# Side-chain swaps in a minibinder against a DUF3347 protein

The target was a DUF3347 domain-containing protein from Cytophagia.

Target sequence: MKTFIHRTFVYGCAFALGTLGLVACGPDKDPKMEEAGKIHLASMEIEEALHEQIEGIDSLKVVLNDKKKSLTDAAAIASIDSTVAQLDAVAKSFEEWEENLVEVPGLPHEHHHHEGEEHHDHKPAPEVSGEQMIEIQKEIKANIEKIKADLESVQEKVKKVL

Starting minibinder: GPPPPSPEEEALIRRLRRRLAEEEGIDPEVDFPLSAALWVVRRNAGRGSGFNFRQLLIIARAHRRELAAQ

Folding the sequences together gives this model.
Amino acid sequence: MKTFIHRTFVYGCAFALGTLGLVACGPDKDPKMEEAGKIHLASMEIEEALHEQIEGIDSLKVVLNDKKKSLTDAAAIASIDSTVAQLDAVAKSFEEWEENLVEVPGLPHEHHHHEGEEHHDHKPAPEVSGEQMIEIQKEIKANIEKIKADLESVQEKVKKVL
Amino acid sequence: GPPPPSPEEEALIRRLRRRLAEEEGIDPEVDFPLSAALWVVRRNAGRGSGFNFRQLLIIARAHRRELAAQ
Repeated sequence: MKTFIHRTFVYGCAFALGTLGLVACGPDKDPKMEEAGKIHLASMEIEEALHEQIEGIDSLKVVLNDKKKSLTDAAAIASIDSTVAQLDAVAKSFEEWEENLVEVPGLPHEHHHHEGEEHHDHKPAPEVSGEQMIEIQKEIKANIEKIKADLESVQEKVKKVL
Repeated sequence: GPPPPSPEEEALIRRLRRRLAEEEGIDPEVDFPLSAALWVVRRNAGRGSGFNFRQLLIIARAHRRELAAQ
């Protein structure tokens, strides 16, 4: 215990100027949880940026399958089939990512609206420490970053087969 | 201590530990013991709005990594 005159609000007036709002500090002002919240929002920014590209996958598959109809070379056909399968895998990974989000206490739910998904299931944030939430949100962010990289990779492959 | 796990808790713990072992390449008997898995399950799966299994797995991974860092 540091009685040290942390209550030295008396002498540490310059210090106390910053701490006069101590009674205004809410129980959810955990710096680690705030850091986790920033990571969560960064993940949602990436999701938002990817959303339109993911929605375009169905149209891209139509174009690829139409091109395949004009091919007779088995290697070229297999390359298109592989590309379509990779597009499907990316779209599936993105859907799964959205279904498995973990909320951070004190953040608005409105930041991850998306059409066509079951979003009525707004689960409360898990009972974990701020440190654990940072690790959770880092994993979630790493997962959407991998989806972005996989999407970019398959988009390059599309250029090669069209 | 805490009460022993229910059959439902045991099934969920086995599923979590198996899946974590597959994804992380760990030995769950050593690296994610029963007590750690039970802690995760009781804090996060027994609630009214319960997390799905994939969410529980993400939470469990974070808990394991925190334990390994101690």

All structures and binding changes here were predicted by computation, and none was checked by measurement.

## Binder helix 3 and its surroundings

The first variant carried Ile58Met in helix 3 of the binder, and its predicted effect was stronger binding. The starting design could not be placed reliably on the target, so there were no old contacts to compare. In the variant, Met58 lay against the target's Asn100, Glu139 and Ile140. Isoleucine branches right next to the backbone, whereas methionine is longer, unbranched and flexible, which probably let it fit between these residues. This design became the parent, the best so far and the base for further swaps.

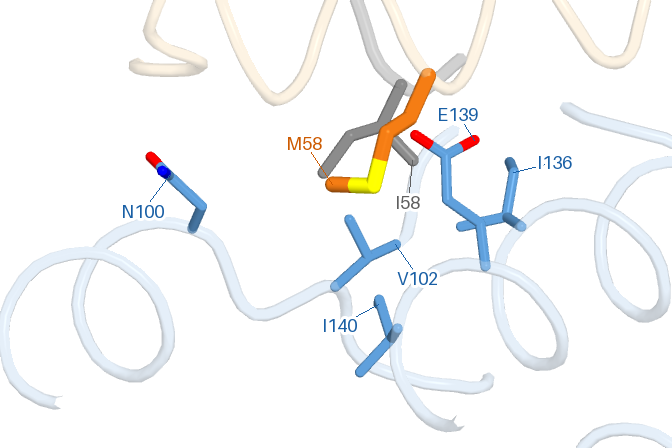
Ile58Met beside the target's Asn100, Ile136, Glu139 and Ile140, with the old side chain in gray, the new one in orange and target residues in blue. In every panel, a dashed line is a polar contact in that particular model; the description keeps to bonds found in a majority of the models.

The Ala62Lys variant, changed one turn further along helix 3, was predicted to engage the target far less strongly than the parent did. Ala62 had rested against the target's Gln132 and Ile136, and with lysine there, no dependable bound structure emerged. An alanine in direct contact often marks a place where two helices come close, so there was probably too little room for a long, charged side chain. Ala62 stayed.

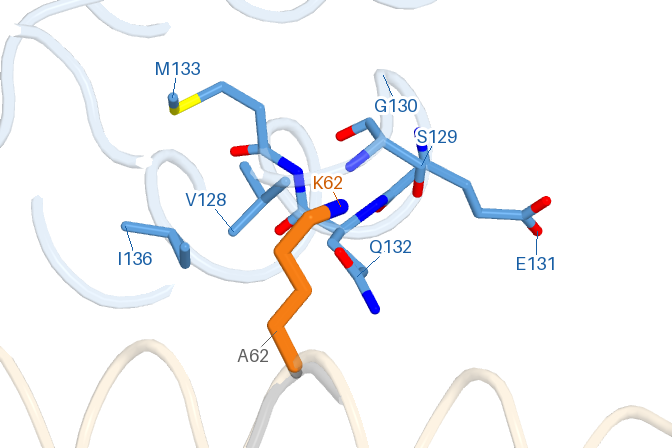
Ala62Lys overlaid on the parent's pose, near the target's Ser129, Gln132, Met133 and Ile136.

In silico, the affinity of the Ile59Val variant declined relative to the parent. Ile59, also in helix 3, had touched both Pro126 in a target loop and Ile136 in a target helix. Valine, one carbon shorter, reached only Pro126. Elsewhere, the binder's Met58 picked up contact with target Ile136 and its Phe51 with target Lys123, but these gains apparently did not make up for the lost hydrophobic bridge. The swap was dropped.

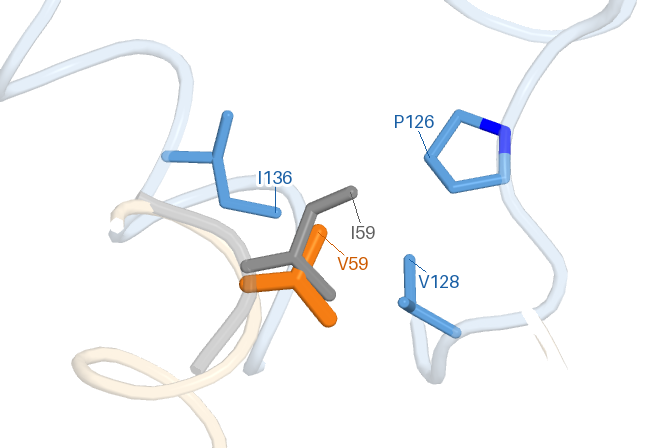
Ile59Val with the target's Pro126, Val128 and Ile136.

Adding Arg43Gln in helix 2 together with Arg61Glu in helix 3 was expected to make binding weaker. Arg43 had only grazed the target's Glu127, and Gln43 made similarly faint contact with target Lys123 and Pro124. Arg61, however, had formed a salt bridge with target Glu139, and Glu61 put a negative charge beside that same carboxylate. Turning attraction into repulsion seemed the likelier cause, although this variant could not separate the two swaps. Neither was kept.

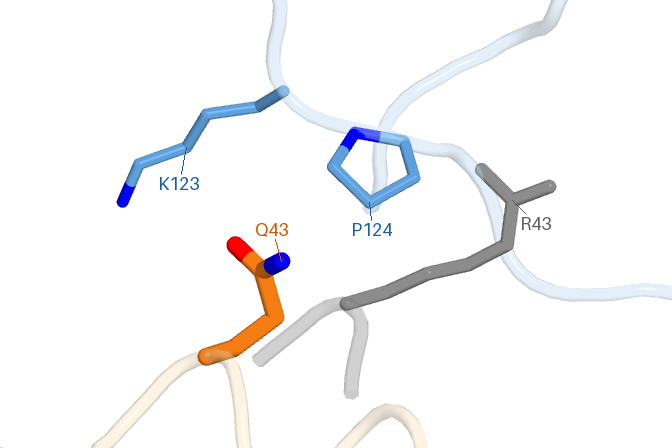
Arg43Gln near the target's Lys123 and Pro124, with the parent overlaid on the variant's pose.

Following His63Met and Arg65Glu, both in helix 3, the binder was predicted to bind much more weakly. His63 had hydrogen-bonded to the target's Gln132, and Arg65 had brushed target Glu135. The variant had no trustworthy placement on the target. Methionine is a poor substitute for histidine as a hydrogen-bond partner, and a glutamate near Glu135 would be expected to repel it, so either swap or both could have been responsible. The parent was unchanged.

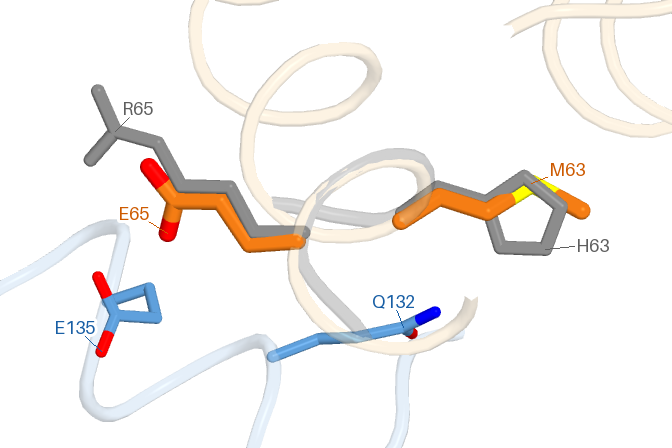
His63Met and Arg65Glu overlaid on the parent's pose, beside the target's Gln132 and Glu135.

The computed effect of pairing Gly50Glu, in the loop before helix 3, with Met58Ile was much weaker binding. Gly50 had been in light contact with the target's Lys123, and Met58 had sat against target Asn100, Glu139 and Ile140. This variant was simply the starting design plus Glu50, and like that design it gave no reliable complex. Losing methionine may have been enough to explain this, and a possible charge pair with Lys123 did not rescue it. Both swaps were discarded.

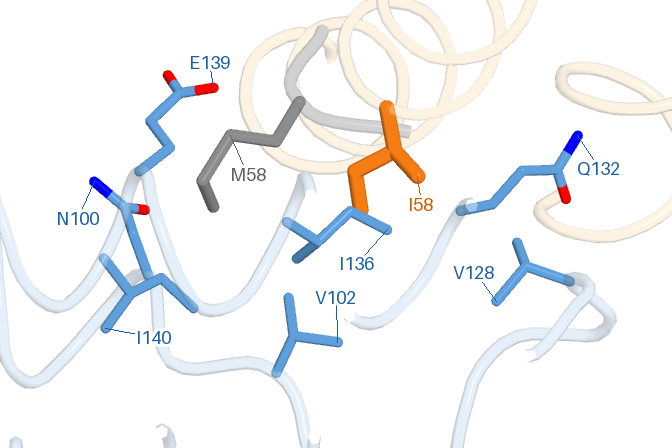
Met58Ile overlaid on the parent's pose, among the target's Asn100, Val102, Ile136, Glu139 and Ile140.

## Binder helix 2 and the target loop around Glu127

With Trp39Glu in helix 2, the modelled binder engaged the target more strongly than the parent did. Trp39 had made only glancing contact with the target's Glu127 and Gln132, and Glu39 had no lasting target contact at all, so the contacts did not explain the gain. One possibility was that removing a bulky ring from the rim let neighbouring residues settle closer. This variant, carrying Met58 and Glu39, became the parent.

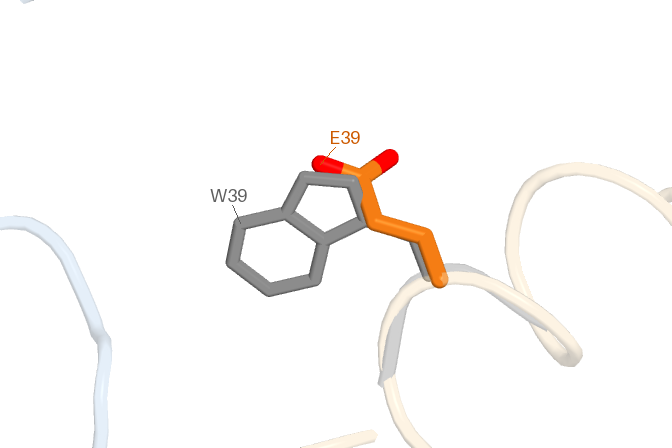
Trp39Glu with the previous parent overlaid on the variant's pose and no target residue near enough to draw.

For Arg43Pro, a turn along the same helix, computed affinity fell below the parent's. In this parent Arg43 lay against the target's Glu127, whereas proline scarcely reached it. The swap removed a long, positive side chain from beside an acidic one. Proline also lacks the backbone NH that helical hydrogen bonding uses, so it may have distorted helix 2 as well. Arg43 was retained.

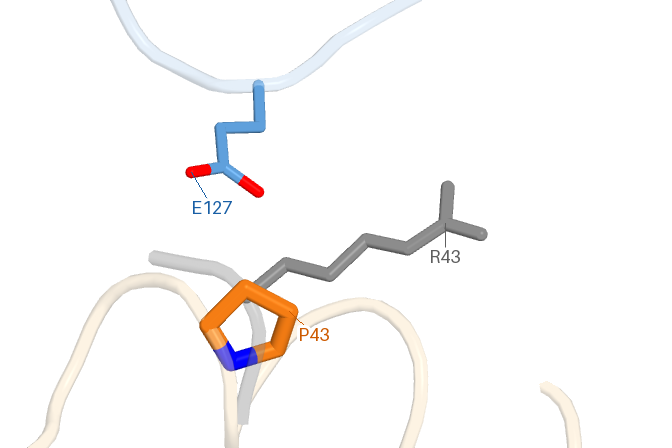
Arg43Pro next to the target's Glu127.

Adding Asn44Gln in helix 2 and Arg65Lys in helix 3 was predicted to make binding tighter. Asn44 had hydrogen-bonded to the backbone of target Glu127. Gln44, longer by a methylene, kept that bond and also nestled against target Pro126 and Glu127, while the binder's Arg47 gained contact with Glu127. Lys65 preserved the salt bridge that Arg65 made with target Glu135 in this parent, and added packing against it. Both sites thus kept a polar interaction and seemed to fit more snugly, so neither could take the credit alone. Both swaps went into the parent.

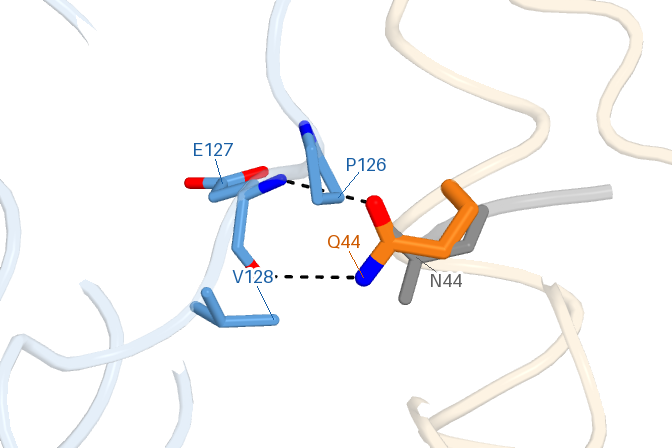
Asn44Gln by the target's Pro126, Glu127 and Val128, with the previous parent overlaid on the variant's pose.

After Pro2Ile near the N-terminus and Gly50Asn in the loop following helix 2, the binder was predicted to bind about as strongly as before. Position 2 had no consistent contact with the target as either residue. The backbone of Gly50 had hydrogen-bonded to target Lys123, and Asn50 lost that contact without making another, which suggested that the bond contributed little. With no clear gain, the swaps were not carried forward.

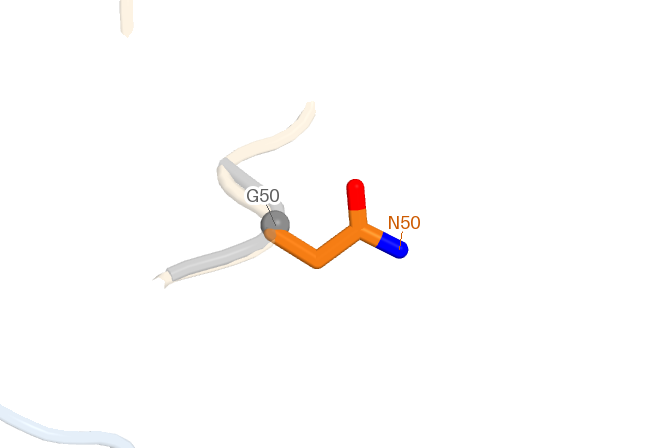
Gly50Asn, with no target residue close enough to be shown.

The predicted effect of Ser35Arg, earlier in helix 2, was far weaker binding. Neither side chain held a steady contact with the target, but the binder's Arg43, Gln44 and Arg47 all lost their packing against target Glu127, while its His63 gained packing against target Gln132. The large arginine may have shifted how helix 2 met the target loop, an indirect effect that inspecting position 35 alone would have missed. Ser35 stayed.

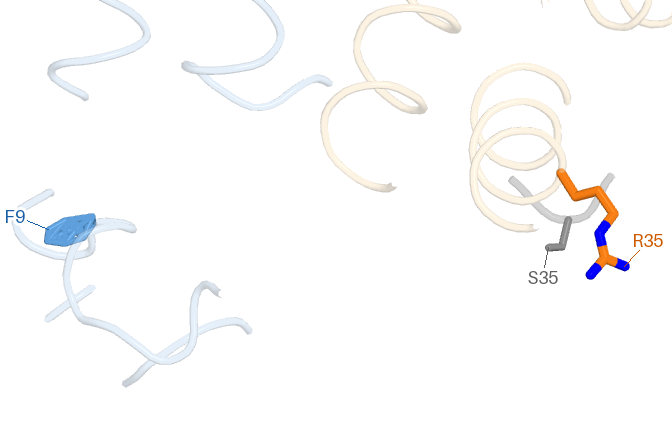
Ser35Arg shown with the target's Phe9.

## The centre of the interface, where both helices meet the target

The Ile59Arg variant, changed in helix 3, was modelled as engaging the target far less strongly than the parent did. Ile59 had spanned the target's Pro126 and Ile136, and the arginine variant found no convincing binding position. Burying a bulky charged group between nonpolar side chains is usually costly. Taken with the valine result, this suggested that the site needed both hydrophobic character and a suitable size. The parent kept Ile59.

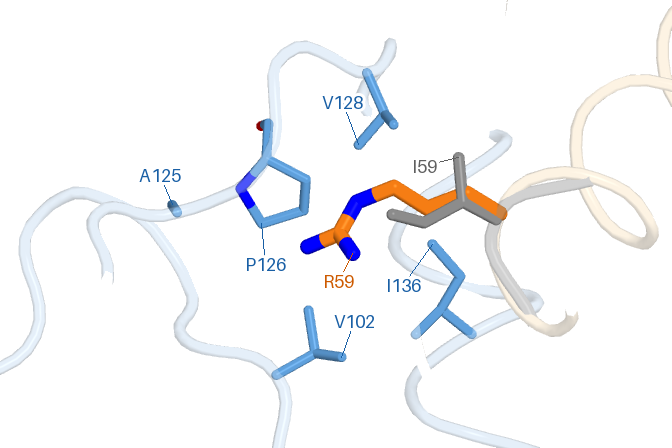
Ile59Arg overlaid on the parent's pose, among the target's Val102, Pro126, Val128 and Ile136.

In silico, Gln44Lys in helix 2 lowered affinity sharply relative to the parent. Gln44 had fitted against the target's Pro126 and Glu127 and hydrogen-bonded to the Glu127 backbone. Lys44 instead leaned on target Val128 and hydrogen-bonded to target Gln132, with a main-chain to main-chain bond to Glu127. The binder's Arg47 also lost its packing on Glu127. The new contacts apparently could not replace the close fit around Pro126 and Glu127, even though a positive charge might have seemed suited to this acidic spot. Gln44 remained.

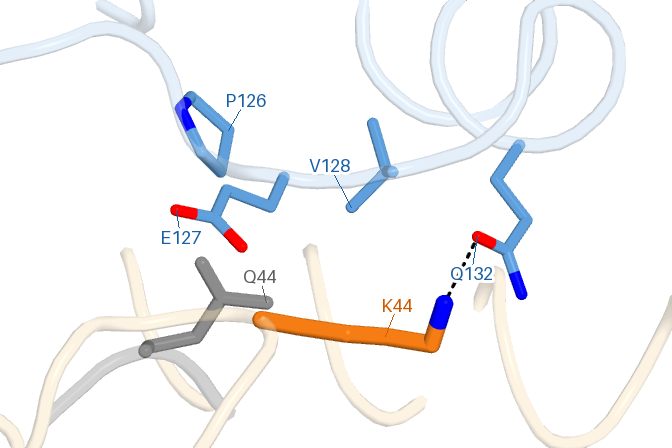
Gln44Lys with the target's Pro126, Glu127, Val128 and Gln132.

Putting Met58Ile alone into helix 3 of the current parent was expected to weaken binding. Met58 had contacted the target's Asn100, Ile136, Glu139 and Ile140. Isoleucine kept Ile136 and Glu139 but lost Asn100 and Ile140, and the binder's Gln55 no longer packed against target Val102. This supported the idea that methionine's reach let it join separate stretches of the target. Met58 was kept.

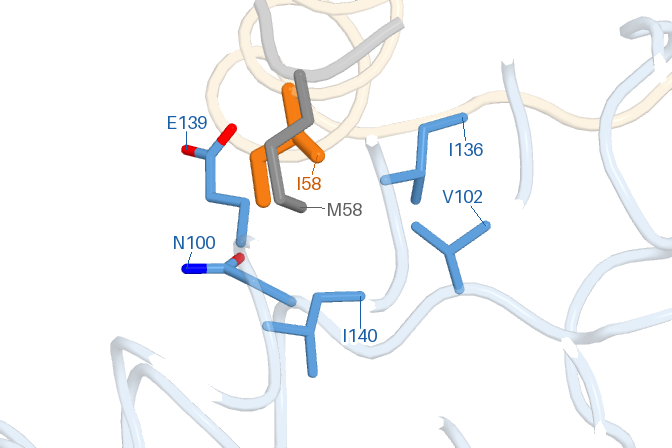
Met58Ile beside the target's Asn100, Val102, Ile136, Glu139 and Ile140.

Following Gln55Leu, a turn earlier in helix 3, the binder was computed to bind much more weakly. Gln55 had lain against the target's Asn100 and Val102 while hydrogen-bonding to the backbone of target Leu101 and to target Lys123. Leucine's side chain cannot form those bonds, and it only skimmed Asn100 and Val102. Packing was also lost between binder Phe51 and target Lys123, and between binder Ile59 and target Ile136. The glutamine amide therefore seemed to hold the surrounding interface in register, and the swap was rejected.

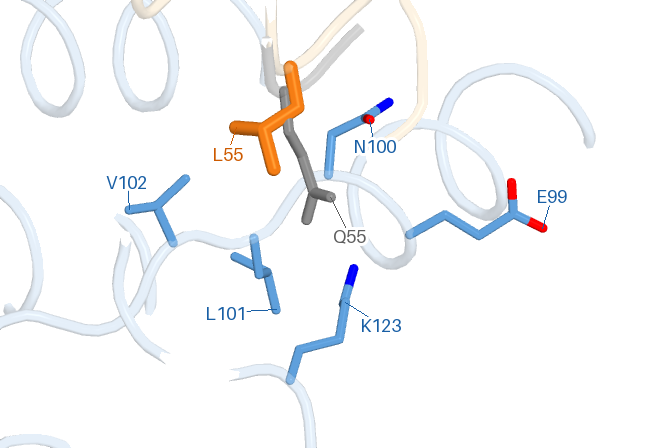
Gln55Leu with the target's Asn100, Leu101, Val102 and Lys123.

The modelled effect of Met58Arg in helix 3 was a large loss of binding. Where methionine had fitted against the target's Asn100, Ile136, Glu139 and Ile140, arginine left the binder without a credible bound arrangement. Arginine had the length and could in principle have paired with Glu139, but its charged tip was probably a poor match for the target's isoleucines. Position 58 appeared to need a side chain that was nonpolar as well as long, and the parent stood.

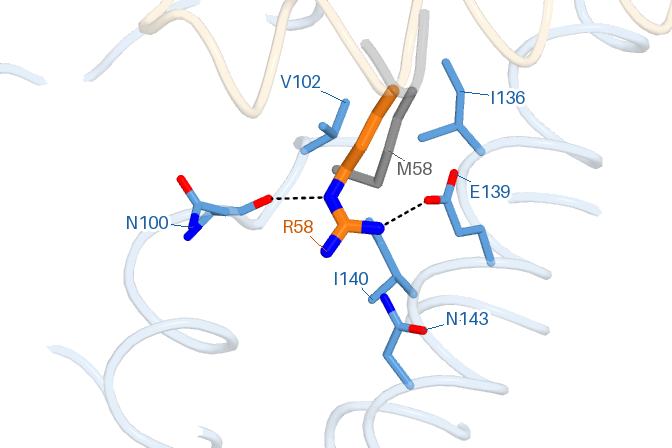
Met58Arg overlaid on the parent's pose, near the target's Asn100, Ile136, Glu139, Ile140 and Asn143.

## The whole interface

The best design carried Trp39Glu, Asn44Gln, Ile58Met and Arg65Lys. It was predicted to bind far better than the starting design, and its interface was modelled with confidence.

Final sequence: GPPPPSPEEEALIRRLRRRLAEEEGIDPEVDFPLSAALEVVRRQAGRGSGFNFRQLLMIARAHRKELAAQ

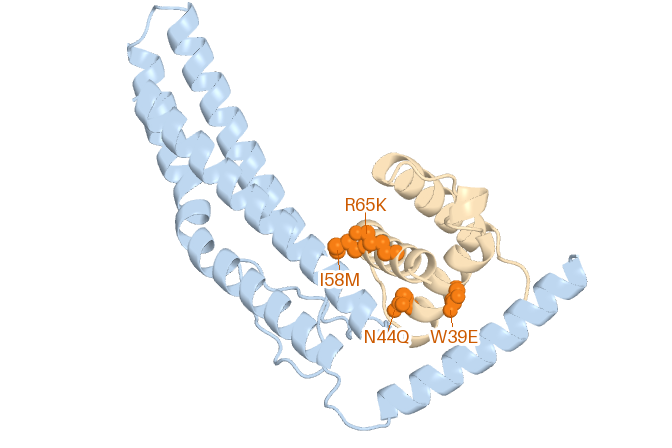
The final complex, with the target in pale blue, the binder in pale orange and the side chains changed from the start as orange spheres.

The predictions favored a closely fitted nonpolar core on binder helix 3. That meant a long, flexible methionine at 58 reaching target Asn100 and Ile140, an isoleucine at 59 bridging target Pro126 and Ile136, and a small alanine at 62 against target Gln132 and Ile136. Beside this core they favored amides able to hydrogen-bond to the target's backbone, with binder Gln55 at target Leu101 and binder Gln44 at target Glu127.

Around the edge, the favored design met the target's glutamates with positive side chains: binder Arg61 at Glu139, Lys65 at Glu135, and Arg43 and Arg47 at Glu127. The binder's His63 and Glu66 hydrogen-bonded to target Gln132 and its Asn52 to target Asn100, while its Phe51 covered target Lys123 and Pro126, though none of these binder residues was swapped on its own. At binder position 39, glutamate was preferred to tryptophan despite making no steady contact.

In the binder, the predictions argued against long charged side chains at 58, 59 and 62, shorter branched ones at 58 and 59, leucine at 55, lysine at 44, proline at 43 and arginine at 35. On the less direct evidence of paired swaps, they also disfavored glutamate at 61 or 65, facing the target's own negative charges.